Q: The target is the bacterial transcriptional regulator WhiB: MDWRHKAVCRDEDPELFFPVGNSGPALAQIARAKVVCNRCPVSSQCLAWAIETGQDAGVWGGMSEDERRTLKRRRNRNNSRRRATV

The starting design is this minibinder: SLEEEAEKLLEEVGKVNKELNELEDDVIKIGDPELIKFLGETMRASDYAQFVLALTPAKKKVIKELRKVLKEAKKKLKEMKEFVEEMRKLNQ

This is the structural model for those sequences.
């Protein structure tokens, strides 16, 4: 995957993207991770990869865990109906 | 190479993560708060390992530690699958 070596988060501490809890410090950490992802030229590929591979935790492609969980539920509902027909 | 080892390990962790995701709907339906927490913690560890393996440069010490994460995630996945199956028996 050529896009992965272009990710700007490669130069950051991975822990930045994996906040713990839902407190004020965790929300601030999410905001800091989003700043990094907002500058990333491959953030859309990163987000797509995270959704496709089912990443639940962490900030990927500028989206928080909660934001992706909302998006994942919408996609899973559509996919579950298709899966049932095969 | 370390990069090849990281890619192989990423694939192995990805398989475990896929099974964890497939179990999620059943775990939520059961509604046991401790089981939901246990799944979330296991998925978080798997997601973190994939982030590191997929997005950061390969390092020997990190790969060694993440193999331990994989081993633990497999154990936890097996335990959760057994619990979910027991709950299915109690429902019908």
């Amino acid at each position: 995957m050529d896009w992965r070596h272009k990710a700007v988060c490669r130069d950051e501490d991975p822990e930045l993207f994996f906040p713990v809890g839902n407190s004020g410090p965790a929300l601030a950490q999410i905001a800091r991770a989003k700043v990094v992802c907002n500058r990333c030229p491959v953030s859309s590929q990163c987000l797509a990869w995270a959704i496709e591979t089912g990443q639940d935790a962490g900030v990927w492609g500028g989206m928080s865990e909660d934001e992706r969980r909302t998006l994942k539920r919408r996609r899973n509902r559509n996919n579950s109906r298709r899966r049932a027909t095969v | 190479s370390l990069e090849e080892e990281a890619e192989k390990l990423l694939e192995e962790v990805g398989k475990v993560n896929k099974e964890l995701n497939e179990l999620e709907d059943d775990v939520i339906k059961i509604g046991d708060p401790e089981l939901i927490k246990f799944l979330g913690e296991t998925m978080r560890a798997s997601d973190y390992a994939q982030f590191v393996l997929a997005l950061t440069p390969a390092k020997k010490k990190v790969i060694k530690e993440l193999r331990k994460v994989l081993k633990e995630a497999k154990k936890k996945l097996k335990e959760m699958k057994e619990f979910v199956e027991e709950m299915r028996k109690l429902n019908q």

How does it sit?

A: Helix 2 makes most of the contacts. Its Phe51 and Leu55 rest on a largely hydrophobic patch around the target's Trp3, Cys9, Phe18 and Trp60, while Arg44 and Asp47 hydrogen-bond to target loops. From helix 1, Glu7 forms a salt bridge with target Arg4. All structures and binding outcomes here are computed, not measured.

Q: True or false: Leu55Phe would cost the binder some binding.

A: False; a large gain is predicted. The ring keeps leucine's contacts with the target's Trp3, Arg4, Cys9 and Trp60 and adds Ala7 and Cys46, probably filling the pocket better. This becomes the running best.

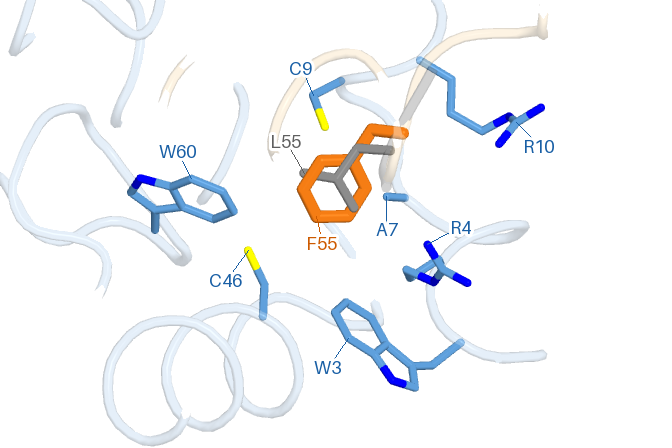
Leu55Phe near target Trp3, Cys9 and Trp60, with the old side chain gray, the new one orange and target residues blue. Only one of the repeated predictions is pictured each time, with dashes for its possible hydrogen bonds; the text counts only contacts that most of the models share.

Q: Good or bad for binding: Phe51Leu?

A: Very bad, by prediction. Leucine still meets the target's Pro14, Phe17, Phe18 and Trp60 but loses Cys9. This aromatic cluster seems to favor a broad ring.

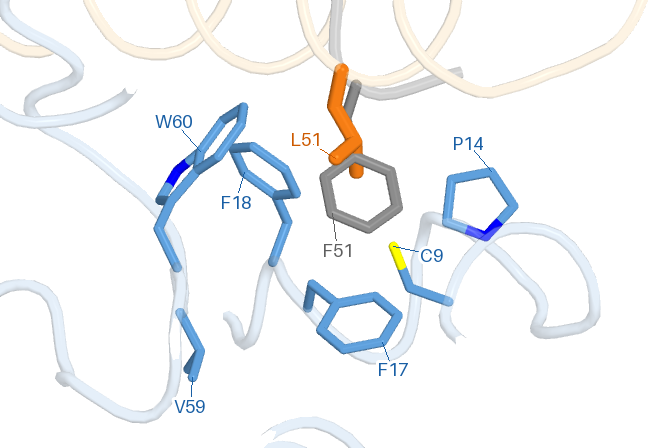
Phe51Leu among target Cys9, Phe17, Phe18 and Trp60.

Q: Does Glu7Phe give better affinity than the running best has?

A: No, much poorer predicted affinity. The salt bridge to target Arg4 disappears, and the ring finds no lasting contact in exchange.

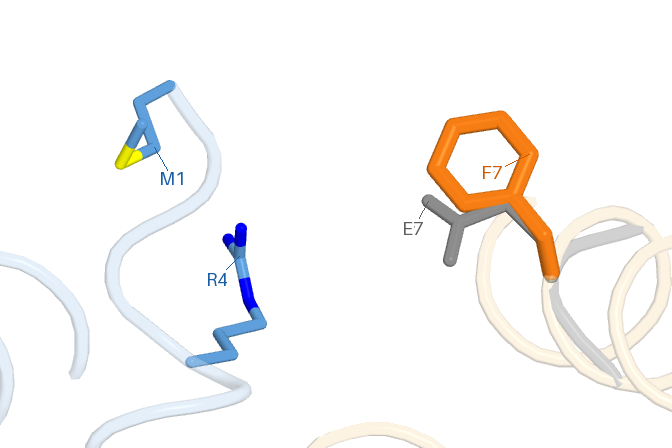
Glu7Phe beside target Met1 and Arg4.

Q: Is Glu7Lys with Phe55Ile likely to gain or lose affinity?

A: Likely to lose a great deal, and the binder cannot be placed reliably. Lysine might repel target Arg4, and isoleucine might underfill the ring's pocket.

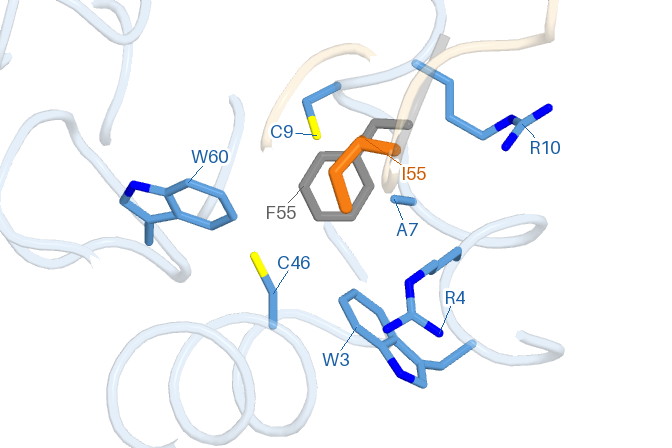
Phe55Ile near target Trp3, Cys9 and Trp60.

Q: Would Tyr48His with Phe51Leu be preferred over the running best?

A: No, the running best is predicted to bind far better. Tyr48 lies against the target's Pro14, Glu15 and Phe18, but this design's placement is uncertain. Phe51Leu is already costly alone, so histidine's effect is unclear.

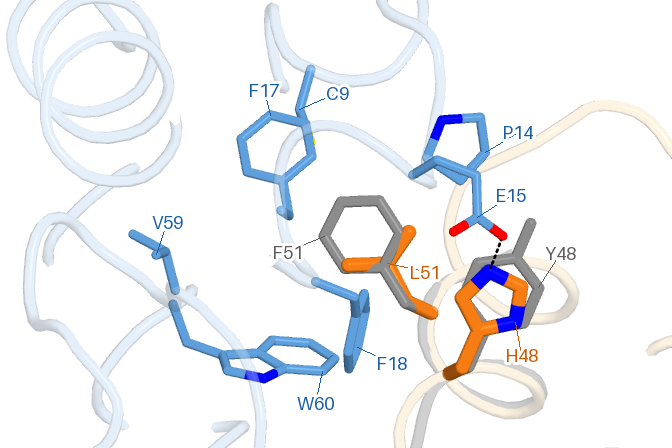
Tyr48His and Phe51Leu near target Pro14, Glu15 and Phe18.

Q: True or false: Arg44Phe with Asp47His would cost binding.

A: True, with a large predicted loss. Histidine keeps aspartate's backbone hydrogen bonds and removes a negative charge near target Asp56. Phenylalanine, however, gives up arginine's bonds to the backbone of target Phe18 and Pro19, which may outweigh that relief.

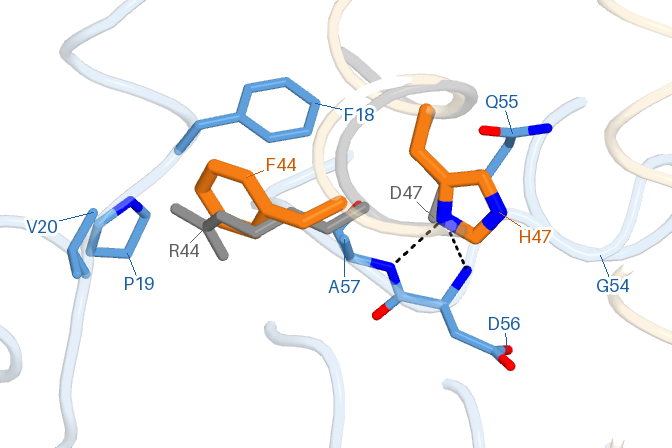
Arg44Phe and Asp47His near target Phe18, Pro19 and Asp56.

Q: Good or bad: Asp47Ser with Tyr48Phe?

A: Good, the prediction says. Serine removes the like charge beside target Asp56, still bonds to its backbone, and adds a hydrogen bond to target Gln55. Phe48 keeps tyrosine's packing without the bond to target Glu15. Charge relief may help, though neither mutation is isolated. Both join the running best.

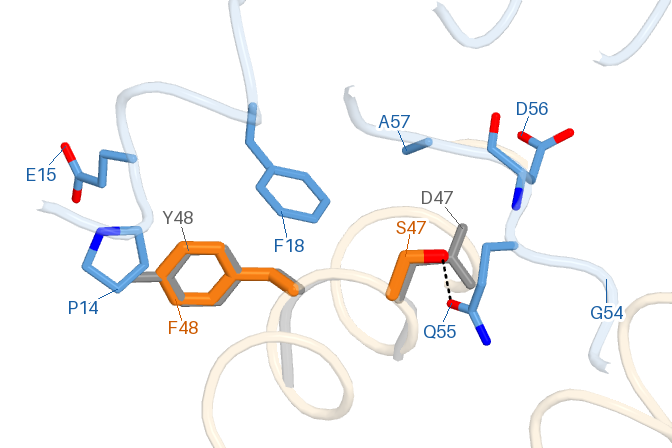
Asp47Ser and Tyr48Phe near target Glu15, Gln55 and Asp56.

Q: Does Glu7Phe with Phe55Val improve affinity?

A: No, predicted affinity is poorer. The salt bridge goes, Phe7 only grazes the target's Met1 and Arg4, and valine falls short of its Ala7, Cys46 and Trp60. The contacts don't explain why this loss is milder than the earlier one with Glu7Phe alone.

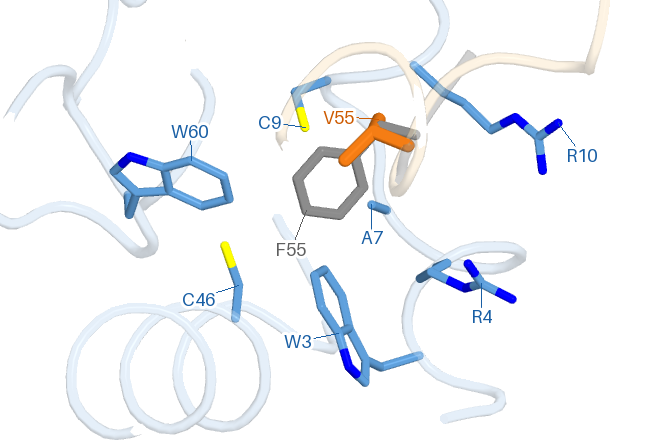
Phe55Val near target Trp3, Cys9 and Trp60.

Q: Is Asn21Gln with Ser47Arg likely to gain or lose?

A: Likely to lose heavily, with no dependable binding arrangement. Asn21 and Ser47 hydrogen-bond to the backbone of target Gly54 and Asp56, respectively, and longer side chains may not fit there.

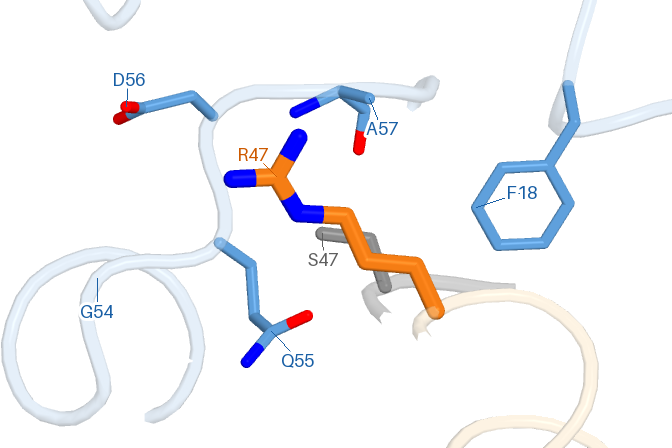
Ser47Arg beside target Gly54, Gln55 and Asp56.

Q: Would Gln50Asn with Phe51Thr be preferred?

A: No, it is predicted to bind far worse, and its position is unresolved. Asparagine may be too short for Gln50's hydrogen bond to target Gln55, and threonine too small and polar for the aromatic cluster.

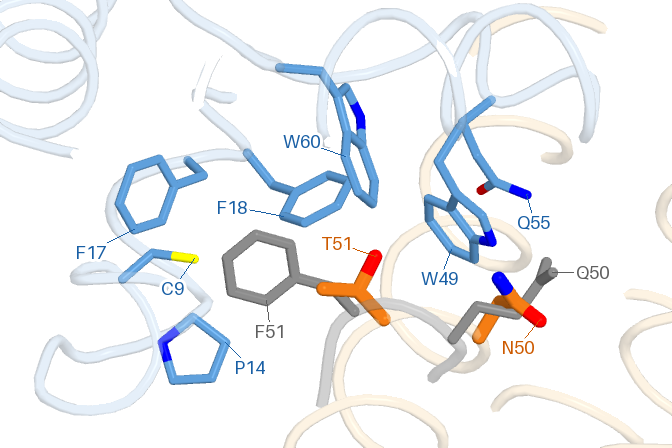
Gln50Asn and Phe51Thr near target Phe18, Gln55 and Trp60.

Q: True or false: Leu10Phe with Glu65Lys would cost binding.

A: False; it is predicted to gain. Leucine only brushes the target's Arg4 and Trp49, whereas the ring settles against both and Met1. The binder's position 65, on helix 3, has no lasting target contact either way. Added packing is a plausible cause, though unproven, and both mutations are carried forward.

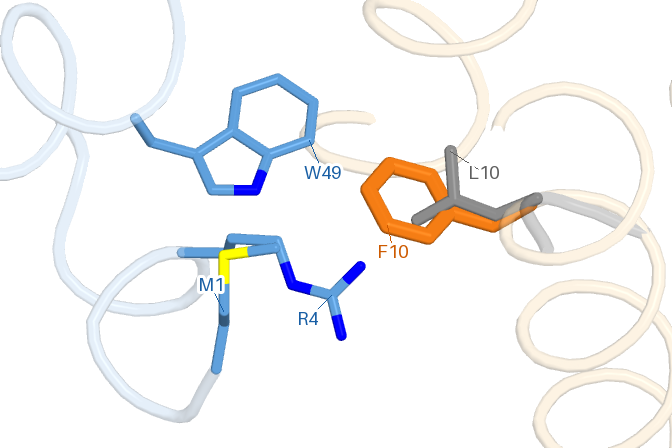
Leu10Phe beside target Met1, Arg4 and Trp49.

Q: Good or bad: Phe51Trp with Phe55Met?

A: Bad, as modelled. Tryptophan keeps Phe51's partners, but methionine loses the target's Arg4, Arg10 and Trp60. The binder's Ser47 and Val52 also shed contacts, so either mutation could contribute.

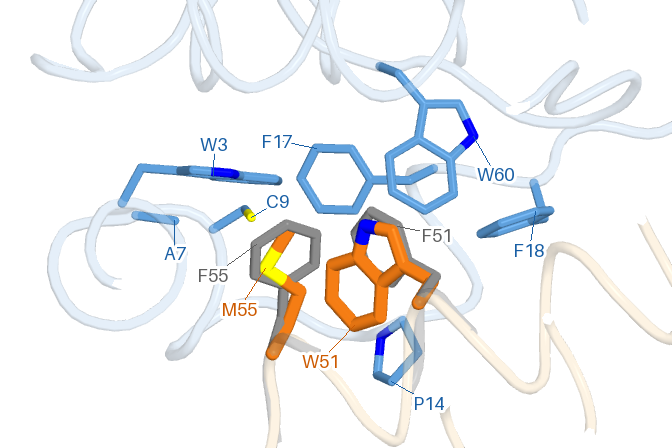
Phe51Trp and Phe55Met near target Trp3, Phe18 and Trp60.

Q: Does Gln50Arg with Phe55Tyr improve affinity?

A: No, poorer affinity is expected. Arginine trades the hydrogen bond to target Gln55 for contact with target Trp49. Tyrosine loses target Trp3, perhaps because its hydroxyl fits the pocket poorly, and the binder's Glu7 loses its salt bridge.

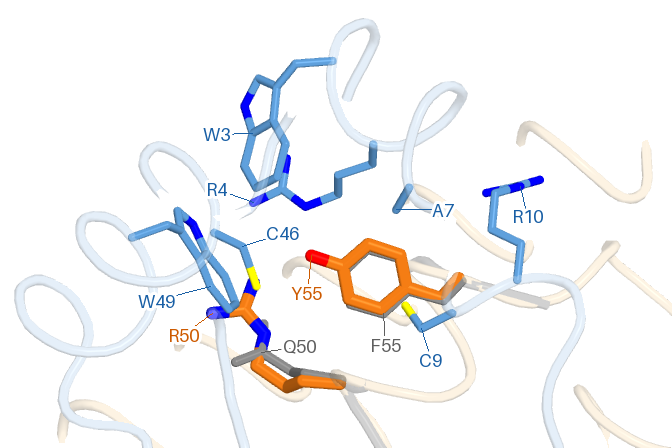
Gln50Arg and Phe55Tyr near target Trp3, Arg4 and Trp49.

Q: Is Phe55Gln likely to gain or lose?

A: Likely to lose substantially. Glutamine hydrogen-bonds to the backbone of target Cys9 and Glu12 but leaves Trp3, Arg4, Ala7 and Trp60. The new bonds apparently cannot replace the ring's packing.

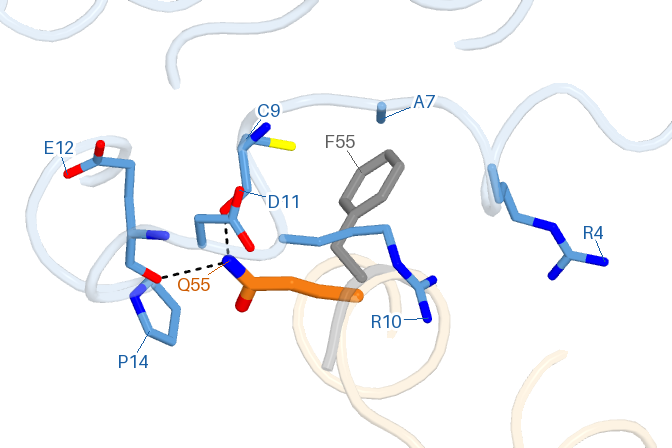
Phe55Gln near target Cys9, Arg10 and Glu12.

Q: Would Phe10Leu with Arg44Phe be preferred?

A: No, the running best is predicted to bind better. Leucine again only skims the target's Arg4 and Trp49. Phe44 touches the target's Phe18, Val20 and Ala57, but forfeits arginine's backbone bonds and its salt bridge to target Glu65.

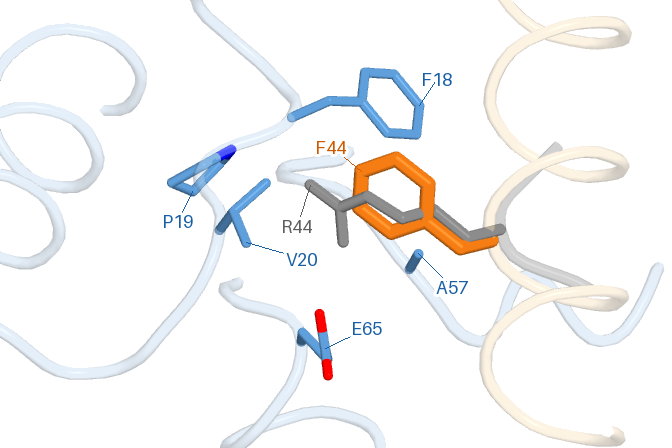
Arg44Phe near target Phe18, Pro19, Val20 and Glu65.

Q: True or false: Gln50Val with Phe51Val would cost binding.

A: True; the predicted loss is large, and the binder's placement is doubtful. Valine cannot make Gln50's side-chain hydrogen bond and probably leaves much of Phe51's space empty.

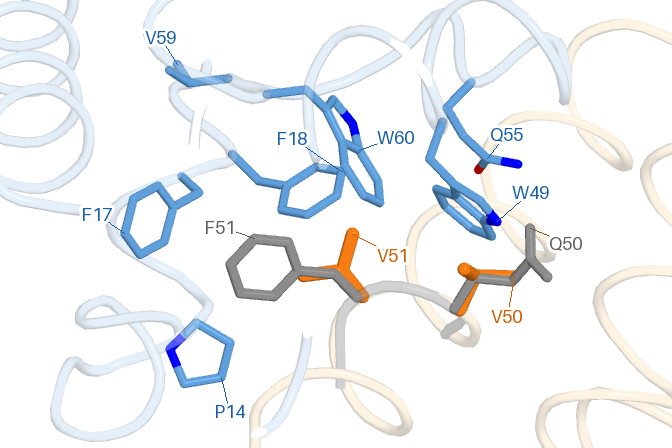
Gln50Val and Phe51Val near target Phe18, Gln55 and Trp60.

Q: Good or bad: Phe10Tyr with Ala54Leu?

A: Bad, by prediction. Tyrosine keeps target Trp49 but loses Met1 and Arg4. Leu54 adds contact with the target's Trp49 and Trp60, yet its bulk may displace the ring at binder position 10.

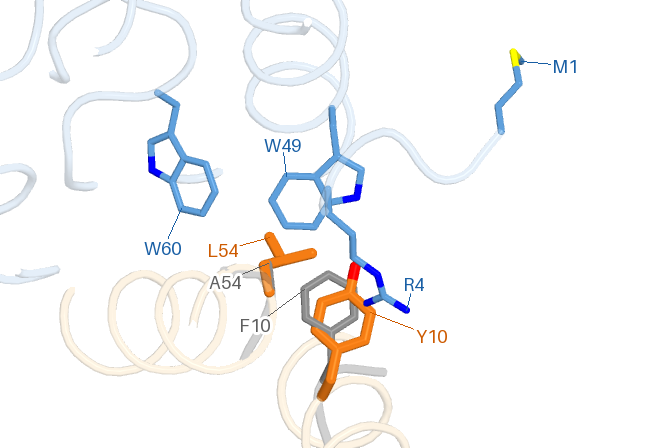
Phe10Tyr and Ala54Leu near target Met1, Arg4, Trp49 and Trp60.

Q: Does Phe51Arg with Ala54Val improve affinity?

A: No, predicted affinity is much poorer. Arginine bonds to the backbone of target Val59 but loses Cys9 and Pro14, and its charge probably suits the aromatic cluster badly. Val54 lacks alanine's backbone bond to target Arg10.

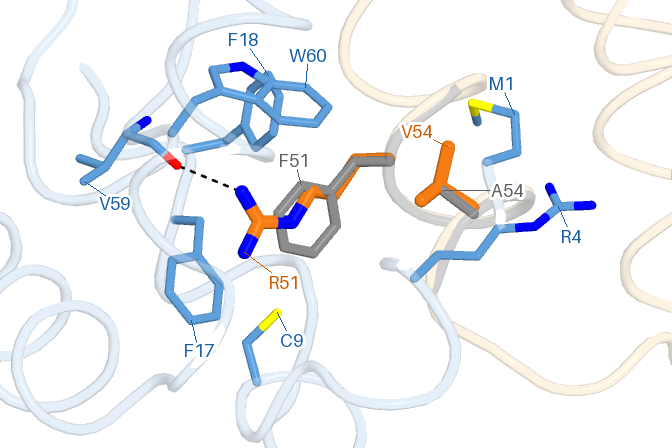
Phe51Arg and Ala54Val near target Cys9, Val59 and Trp60.

Q: Which design is best overall?

A: The one carrying Leu10Phe, Asp47Ser, Tyr48Phe, Leu55Phe and Glu65Lys. It has a confidently modelled interface and is predicted to bind far better than the start. Its sequence is: SLEEEAEKLFEEVGKVNKELNELEDDVIKIGDPELIKFLGETMRASSFAQFVLAFTPAKKKVIKKLRKVLKEAKKKLKEMKEFVEEMRKLNQ

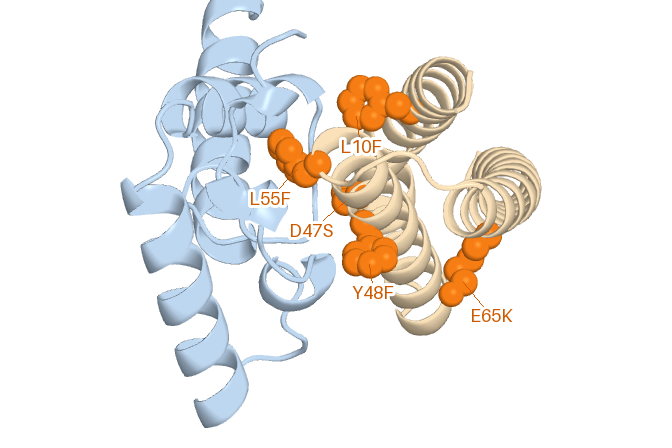
The final complex, with the target pale blue, the binder pale orange and side chains that differ from the start as orange spheres.

Q: What does this target want from a binder?

A: The predictions favor phenylalanine at binder positions 51 and 55, filling the hydrophobic patch around target Cys9 and Trp60. Around these they favor Glu7 paired with target Arg4, Arg44 and Asn21 bonded to loop backbone, and Gln50 bonded to target Gln55. Phe10, Phe48, a small neutral Ser47 and a compact Ala54 also fit, though the evidence for them, as for Asn21, Arg44 and Gln50, comes only from paired mutations.

They disfavor smaller, polar or charged side chains at binder positions 51 and 55, and trading a salt bridge or backbone hydrogen bonds for a ring at the edge of the interface.